# Nanobody substitutions against a Streptomyces SH3 domain-containing protein

Target, an SH3 domain-containing protein from Streptomyces: MPTAAVAAPACTHPSHTNNSSSYGYVLVDALARRSGPSTSCDAYGYANRNAKVYFHCYVVGESIDGEPNWIWGRIEGTQQEGWFSMKYLNNRGVFTNHC

Starting nanobody, numbered sequentially along the chain: QVQLQESGGGLVQAGGSLRLSCVASGRISSDRIMVWFRQAPGKERKFVAAIEGGSTFYAESVKGRFTISRDNAKNTVHLQMNSLKPEDTAVYYCHSQDRAGTNGYWGKGTQVTVSS

Structure prediction before any mutation:
Amino acid sequence: MPTAAVAAPACTHPSHTNNSSSYGYVLVDALARRSGPSTSCDAYGYANRNAKVYFHCYVVGESIDGEPNWIWGRIEGTQQEGWFSMKYLNNRGVFTNHC
Amino acid sequence: QVQLQESGGGLVQAGGSLRLSCVASGRISSDRIMVWFRQAPGKERKFVAAIEGGSTFYAESVKGRFTISRDNAKNTVHLQMNSLKPEDTAVYYCHSQDRAGTNGYWGKGTQVTVSS
């Protein structure tokens, strides 16, 4: 089997979303919303504890303390979208679909 | 093992300025996220500003008035606060964390009081 080169993490928004009614609240004082599903991706900004985030879709990304899922979502009442680690979000409603 | 100490707080009239400093007792890696939070009496602690690498981030309520900066040679982070309003009154906390949001360190806080 040929050895494949390790690709750099993609730091882009998803090409597709599968919106649902799922959402969650931020569980830490400041949660980065990032340009990709990895801490190697730059932050767009930070969400406060208890901010409501609508979940548009998820992927498996960098595992954060055992949690591999990242959410592409939007902070309620804003146009601020980004990738959030699920480690620091709860989930309300039916969990969102894969991107 | 790292300790953070804030300074520069005090009483100031509305429209005035203060400069907060946060000095770390040990070397802080330049890739750590440094954050200012504030907590008003009876309220939850709120994000104010962060510096991650060369990028800065601000809460909407302070954009254009506050500037975060970092001097890695001195293990110091600053928060320049201009055009202060009474609603800026709070204890301001310095915080350091890795990019994953783990291994966080908190300072003791410094009081800022803005009189009308």
């Amino acid at each position: 089997m040929p050895t494949a080169a390790v690709a750099a993490p993609a730091c882009t928004h998803p090409s597709h979303t599968n919106n649902s009614s799922s959402y969650g609240y931020v569980l830490v004082d400041a949660l980065a919303r990032r340009s990709g599903p990895s801490t190697s991706c730059d932050a767009y900004g930070y969400a406060n504890r208890n901010a409501k985030v609508y979940f548009h879709c998820y992927v498996v990304g960098e595992s954060i303390d055992g949690e591999p899922n990242w959410i592409w979502g939007r902070i309620e009442g804003t146009q601020q979208e980004g990738w959030f680690s699920m480690k620091y979000l709860n989930n309300r409603g039916v969990f969102t679909n894969h991107c | 093992q790292v300790q953070l100490q804030e300074s520069g707080g005090g009483l100031v009239q509305a429209g005035g300025s203060l400069r907060l400093s946060c000095v770390a007792s040990g070397r802080i890696s330049s890739d750590r996220i440094m954050v200012w939070f504030r907590q008003a009496p009876g309220k939850e602690r709120k994000f104010v500003a962060a510096i991650e690498g060369g990028s800065t981030f601000y809460a909407e309520s302070v954009k254009g008035r506050f500037t975060i900066s970092r001097d890695n040679a001195k293990n110091t982070v600053h928060l320049q606060m201009n055009s202060l309003k009474p609603e800026d009154t709070a204890v301001y906390y310095c915080h350091s964390q890795d990019r994953a949001g783990t291994n966080g360190y908190w300072g003791k806080g410094t009081q800022v009081t803005v009189s009308s």

All structures and effects on binding described here were computed, not measured.

## CDR2 and CDR3

The first design made the substitution F57D in the starting nanobody, which served as the template. Phe57, in CDR2, had lain across target residues Ala43, Tyr44, Gly45 and Tyr46. Predicted affinity decreased sharply, and the complex could not be modelled reliably. A short, charged aspartate probably could not cover this stretch as a broad nonpolar ring did, and burying its carboxylate would be costly.

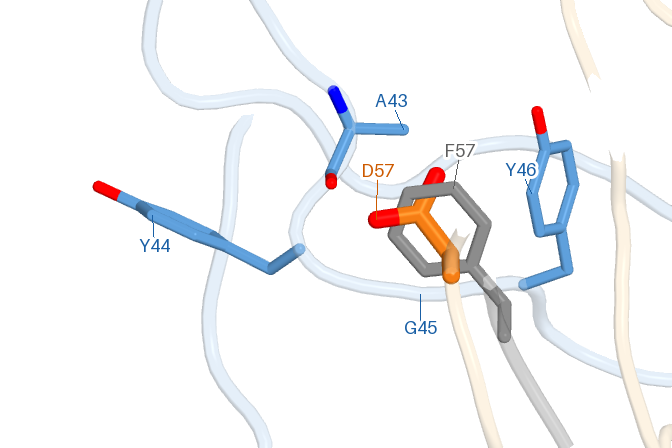
F57D beside target Ala43, Tyr44, Gly45 and Tyr46, with the old side chain in gray, the new one in orange and the target's residues in blue. Each close-up shows one of several predicted models, with close polar atoms joined by dashes; a bond that most other predictions lack is treated as absent in the text.

A100F altered CDR3, where Ala100 had rested against target Ile64 and hydrogen-bonded through its backbone to target Tyr88. The result was a large decrease in predicted affinity. Phe100 touched target Thr39 and Ile64, but the bond to Tyr88 was gone, as was the salt bridge from framework Arg45 to target Asp29. The bulky ring may have shifted the loop and, with it, the seating of the nanobody.

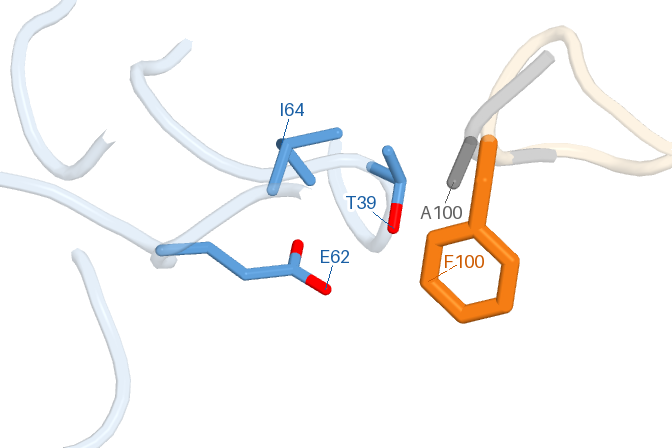
A100F near target Thr39, Glu62 and Ile64.

R99S changed the neighboring CDR3 residue. Arg99 had leaned on target Thr39 and hydrogen-bonded to its backbone, while its own backbone bonded to target Arg34, whose positive charge lay close to its own. Predicted affinity fell steeply, with no dependable binding arrangement. Serine removed the like-charge pairing but was presumably too short to preserve the contact with Thr39.

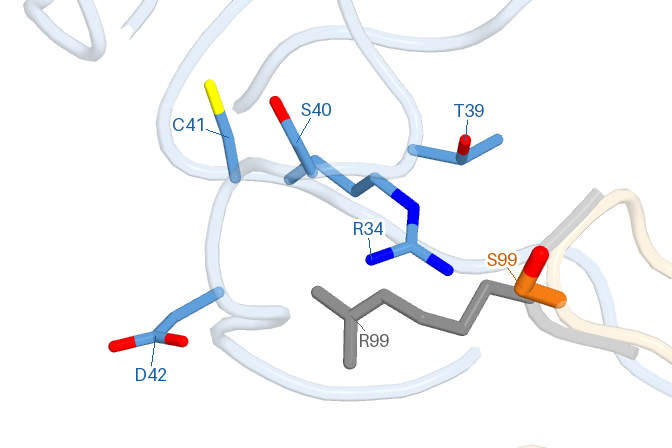
R99S with target Arg34, Thr39, Ser40, Cys41 and Asp42.

## The CDR2 face

E52V+F57Y changed two CDR2 residues. Glu52 had formed a salt bridge with target Arg34 and a hydrogen bond with target Tyr46, and Phe57 had covered the target from Ala43 to Tyr46. Predicted affinity decreased greatly, and the nanobody's placement became uncertain. Valine can make neither of glutamate's polar interactions, a plausible cause, although this design alone could not separate the two substitutions.

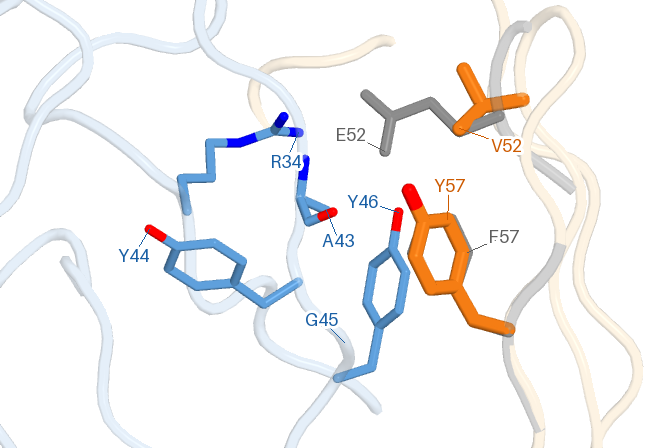
E52V+F57Y laid onto the template's pose, with target Arg34 and Ala43 through Tyr46.

F57H put a smaller, more polar ring in place of the phenyl that spanned target Ala43 to Tyr46. Predicted affinity decreased. His57 still met Ala43, Gly45 and Tyr46 but no longer reached Tyr44, and binder Arg45 lost its salt bridge to target Asp29. A flat ring seemed enough to keep the nanobody docked, though with less complete coverage.

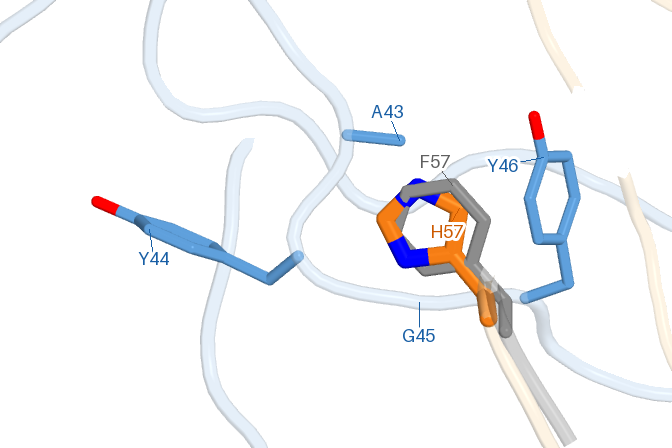
F57H against target Ala43, Tyr44, Gly45 and Tyr46.

F57Y, now on its own, added a hydroxyl to the ring lying over those same four target residues. This lowered predicted affinity. Tyr57 hydrogen-bonded to the backbone of Ala43 and touched Ala43, Tyr44 and Tyr46, but the Gly45 contact and the bridge from binder Arg45 to target Asp29 disappeared. Accommodating the hydroxyl may have tilted the interface. The decrease was milder than with E52V+F57Y, suggesting that E52V had added harm of its own.

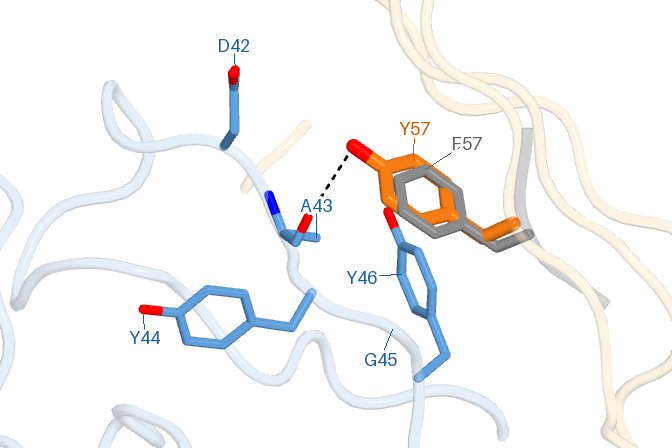
F57Y beside target Asp42 through Tyr46.

S55R lengthened a CDR2 side chain that had made no consistent contact with the target. Predicted affinity increased, and this design became the template. Arg55 reached over to lie against target Asp42. It probably helped by extending the interface without giving up an existing contact. A positive side chain also suits an acidic neighbor, although no salt bridge was seen.

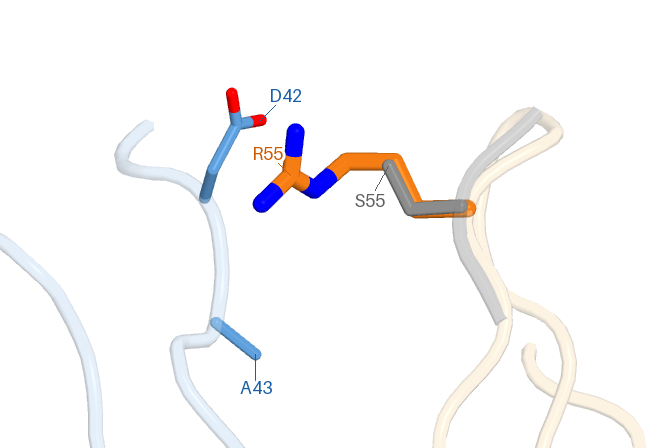
S55R near target Asp42 and Ala43.

On the S55R template, E52K+F57G replaced the glutamate that engaged target Arg34 and Tyr46 and the ring that covered target Ala43 to Tyr46. A large decrease in predicted affinity followed, and no convincing complex emerged. Lysine would bring a positive charge toward Arg34, while glycine would leave the ring's footprint bare. Either could have been responsible.

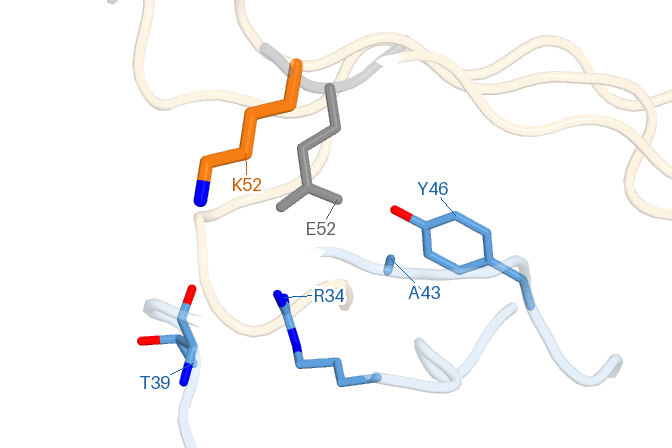
The E52K substitution of E52K+F57G, with target Arg34, Thr39, Ala43 and Tyr46.

E52Y alone exchanged the acidic partner of target Arg34 and Tyr46 for an aromatic residue. Predicted affinity dropped far below the template's, and the binding geometry was unresolved. Tyrosine can hydrogen-bond, but it is neutral and much larger, so it probably could neither replace the salt bridge nor fit the same space.

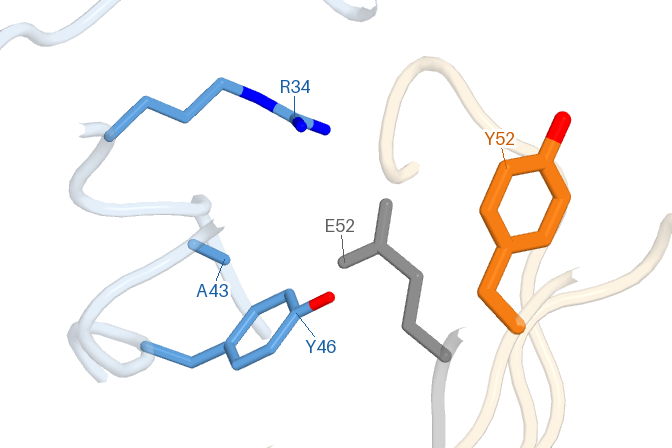
E52Y among target Arg34, Ala43 and Tyr46.

## CDR3 and the neighboring loops

I33K+T102V combined substitutions in CDR1 and CDR3. Ile33 had sat against target Tyr46, whereas Thr102 had only grazed target Asp65 and Tyr88. Predicted affinity decreased markedly, and the nanobody could not be placed with any certainty. Lysine would trade a nonpolar contact for a positive charge near target Arg34, which made it the likelier culprit, but neither substitution was tested alone.

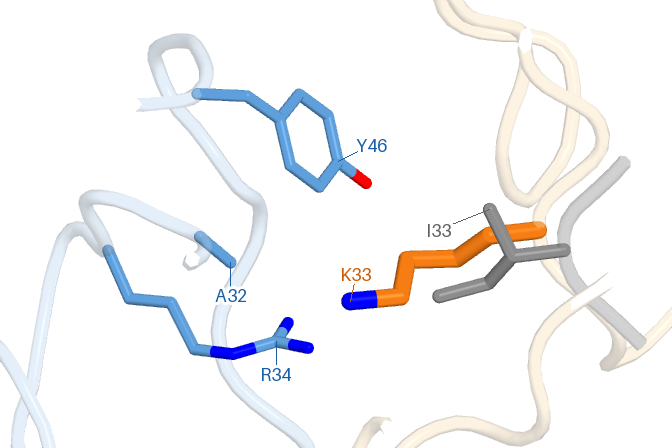
The I33K substitution of I33K+T102V, with target Ala32, Arg34 and Tyr46.

Q97D+R99W lay entirely within CDR3. Gln97 had made only a glancing contact with target Ala30, and Arg99 had engaged target Arg34 and Thr39. Predicted affinity was much lower, with no trustworthy pose. A rigid indole may have fitted poorly where a flexible chain had reached Thr39, and the new aspartate may have been repelled by target Asp29, next to Ala30. Their separate effects remained unknown.

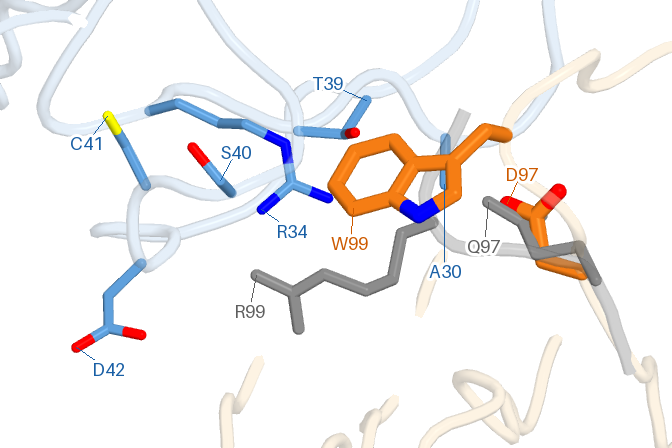
Q97D+R99W laid onto the template's pose, with target Ala30, Arg34 and Thr39 through Asp42.

F57L+R99D replaced the CDR2 ring over target Ala43 to Tyr46 and the CDR3 arginine beside target Arg34 and Thr39. The pair caused a steep decrease in predicted affinity and left the docking ill-defined. An acid might have been expected to suit Arg34, but any such benefit was outweighed. Aspartate's short reach, leucine's lack of a flat face, or both may have been the reason.

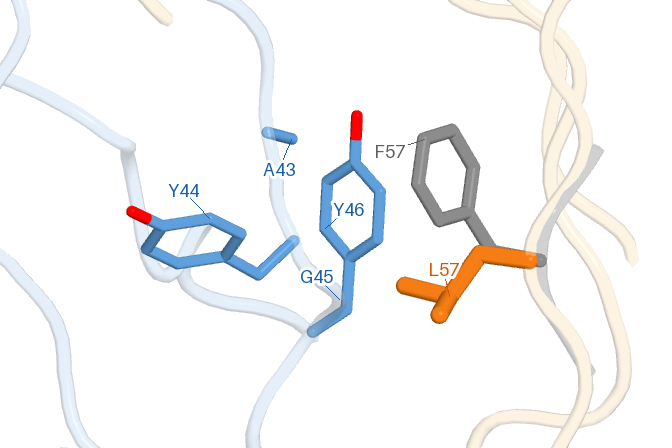
The F57L substitution of F57L+R99D laid onto the template's pose, with target Ala43 through Tyr46.

R99K+G101T again changed the arginine that contacted target Arg34 and Thr39, together with CDR3 Gly101, which had just brushed target Tyr88. Predicted affinity increased, and both substitutions joined S55R in the template. Lys99 kept the backbone bond to Arg34 and the contact with Thr39. It gave up the hydrogen bond to the Thr39 backbone, but its charge no longer sat close to Arg34. Thr101 nestled against target Val28 and Tyr88 and bonded to Tyr88 through its backbone.

Elsewhere, binder Arg55 and Gln97 gained hydrogen bonds to the backbones of target Ala43 and Ala30, respectively. Reduced repulsion and fuller packing could both have contributed, so the gain belonged to the pair.

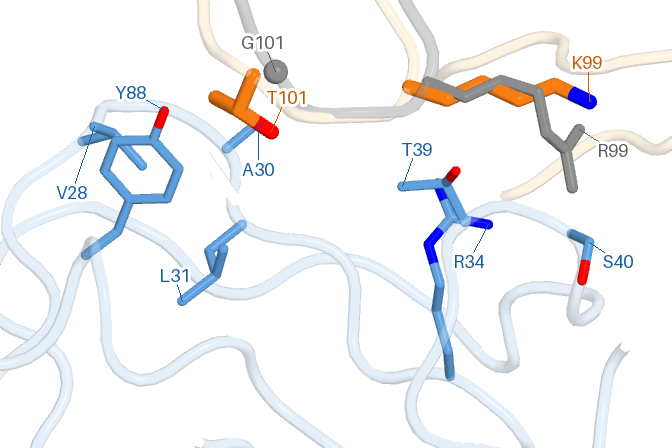
R99K+G101T with target Val28, Ala30, Arg34, Thr39 and Tyr88 among the surrounding residues.

## Around target Tyr46

I33M+R55H was made on the template carrying S55R+R99K+G101T. Ile33 had contacted target Tyr46, and Arg55 had lain against target Asp42 while bonding to the Ala43 backbone. Predicted affinity decreased substantially, and no well-defined complex was obtained. Methionine is nonpolar but lacks isoleucine's compact branching, and histidine is shorter than arginine and mostly uncharged. Either or both contacts may have suffered.

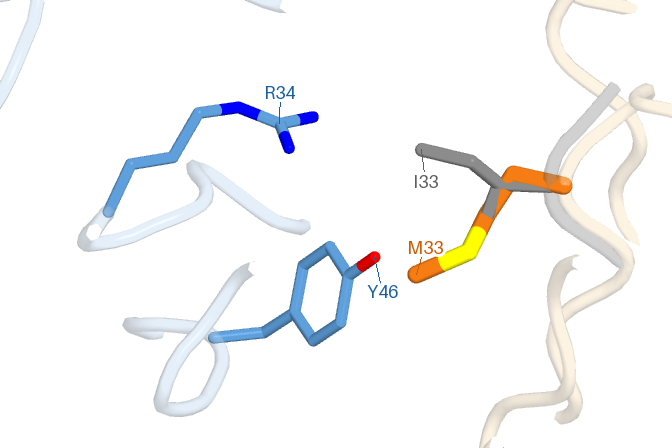
The I33M substitution of I33M+R55H laid onto the template's pose, with target Arg34 and Tyr46.

I33W enlarged the CDR1 side chain that rested on target Tyr46. There was a large decrease in predicted affinity, and the pose was unreliable. Tryptophan often stacks well with tyrosine, but binder Phe47, Ala50, Glu52 and Phe57 already surrounded this one, probably leaving too little room. Along with the lysine and methionine designs, this suggested a need for a compact nonpolar shape.

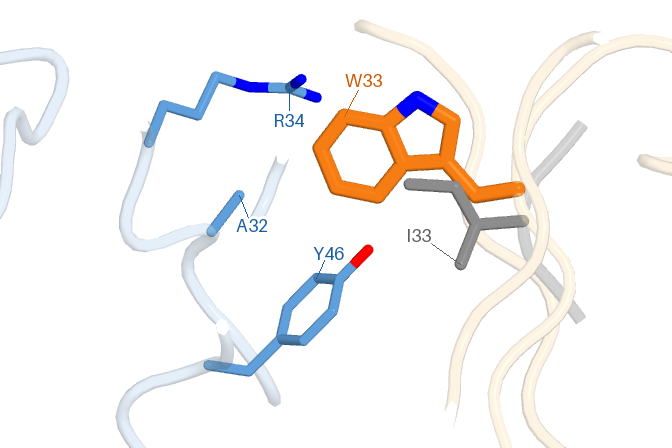
I33W beside target Ala32, Arg34 and Tyr46.

A50I+F57V enlarged one CDR2 residue and shrank another. Ala50 had touched target Tyr46, and Phe57 had extended from target Ala43 to Tyr46. Predicted affinity went down. Ile50 kept the Tyr46 contact, while Val57 reached only Gly45 and Tyr46. Framework Lys46 and Phe47 of the binder gained packing contacts with target Asn48. The nanobody thus stayed docked without a ring at position 57, but the added contacts apparently did not make up for uncovering Ala43 and Tyr44.

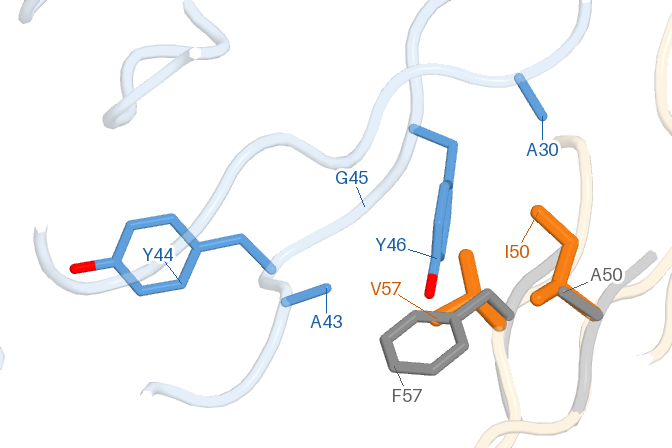
A50I+F57V with target Ala30 and Ala43 through Tyr46.

F57M+K99I replaced the ring over target Ala43 to Tyr46 and the lysine that contacted target Arg34 and Thr39. Predicted affinity fell a long way, with no clear mode of binding. Flexible methionine may have covered the surface less well, and branched, uncharged isoleucine may have been a poor stand-in for lysine's slender chain. The loss could not be assigned to either alone.

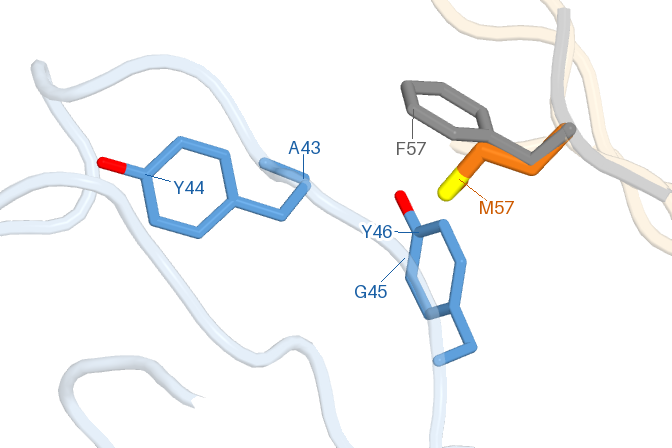
The F57M substitution of F57M+K99I laid onto the template's pose, with target Ala43 through Tyr46.

E52D kept the negative charge that paired with target Arg34 but shortened by one methylene the side chain that also bonded to target Tyr46. Predicted affinity decreased sharply, and the nanobody had no settled position. Charge alone was evidently insufficient: the carboxylate probably needed glutamate's length to reach both partners.

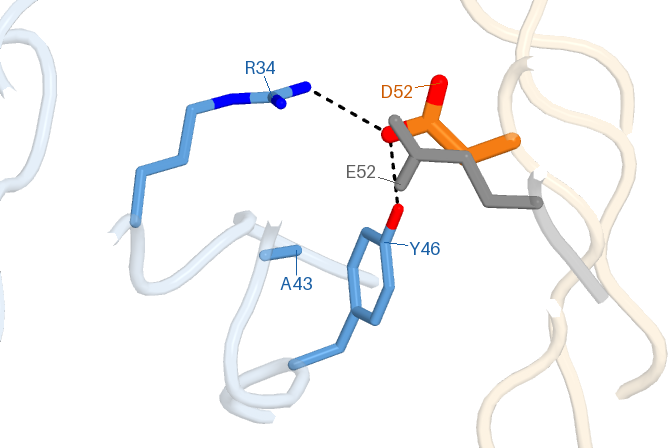
E52D near target Arg34, Ala43 and Tyr46.

E52P put proline in place of the same glutamate, the partner of target Arg34 and Tyr46. The decrease in predicted affinity was large, and no credible pose was found. Proline offers neither a salt bridge nor a side-chain hydrogen bond, and its ring may also have distorted CDR2.

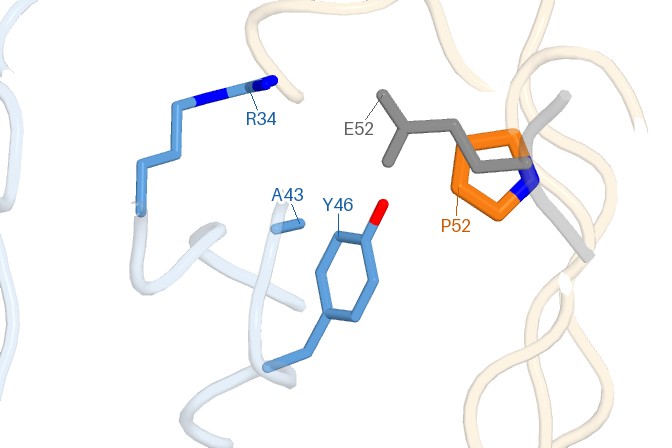
E52P with target Arg34, Ala43 and Tyr46.

## The interface as a whole

The best design carried S55R+R99K+G101T, with a confidently modelled interface and higher predicted affinity than the starting nanobody.

Its sequence: QVQLQESGGGLVQAGGSLRLSCVASGRISSDRIMVWFRQAPGKERKFVAAIEGGRTFYAESVKGRFTISRDNAKNTVHLQMNSLKPEDTAVYYCHSQDKATTNGYWGKGTQVTVSS

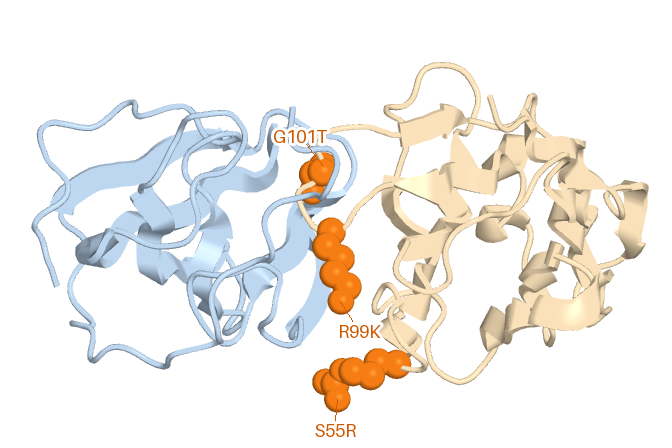
The whole final complex, with the target in pale blue, the nanobody in pale orange and the side chains that differ from the start as orange spheres.

The predictions favored a close fit around target Tyr46 and Arg34. On the binder, that meant glutamate at position 52, with the charge and length to engage both, a compact isoleucine at 33, and phenylalanine at 57 lying across target Ala43 to Tyr46. Every design that replaced one of these three lost predicted affinity, even with substitutions as conservative as E52D and F57Y. At the edge of this patch, arginine at 55 was favored for reaching target Asp42 and Ala43.

In CDR3, the predictions favored a long, flexible, basic residue at 99 against target Thr39 and a small one at 100 against target Ile64. Lys99 did best, in combination with Thr101 against target Val28 and Tyr88. The framework also took part, with binder Phe37, Arg45 and Trp106 gathered around target Asp29, though these residues were never varied. The Arg45 salt bridge vanished in several designs with lower predicted affinity and appeared worth preserving.

The changes to avoid, according to the predictions, were bulky aromatics at 33, 52 or 100, a shorter side chain at 52 or 99, and a polar or charged residue at 57. The predicted gains came from designs that kept the central contacts and built out positions that had made little or no contact with the target.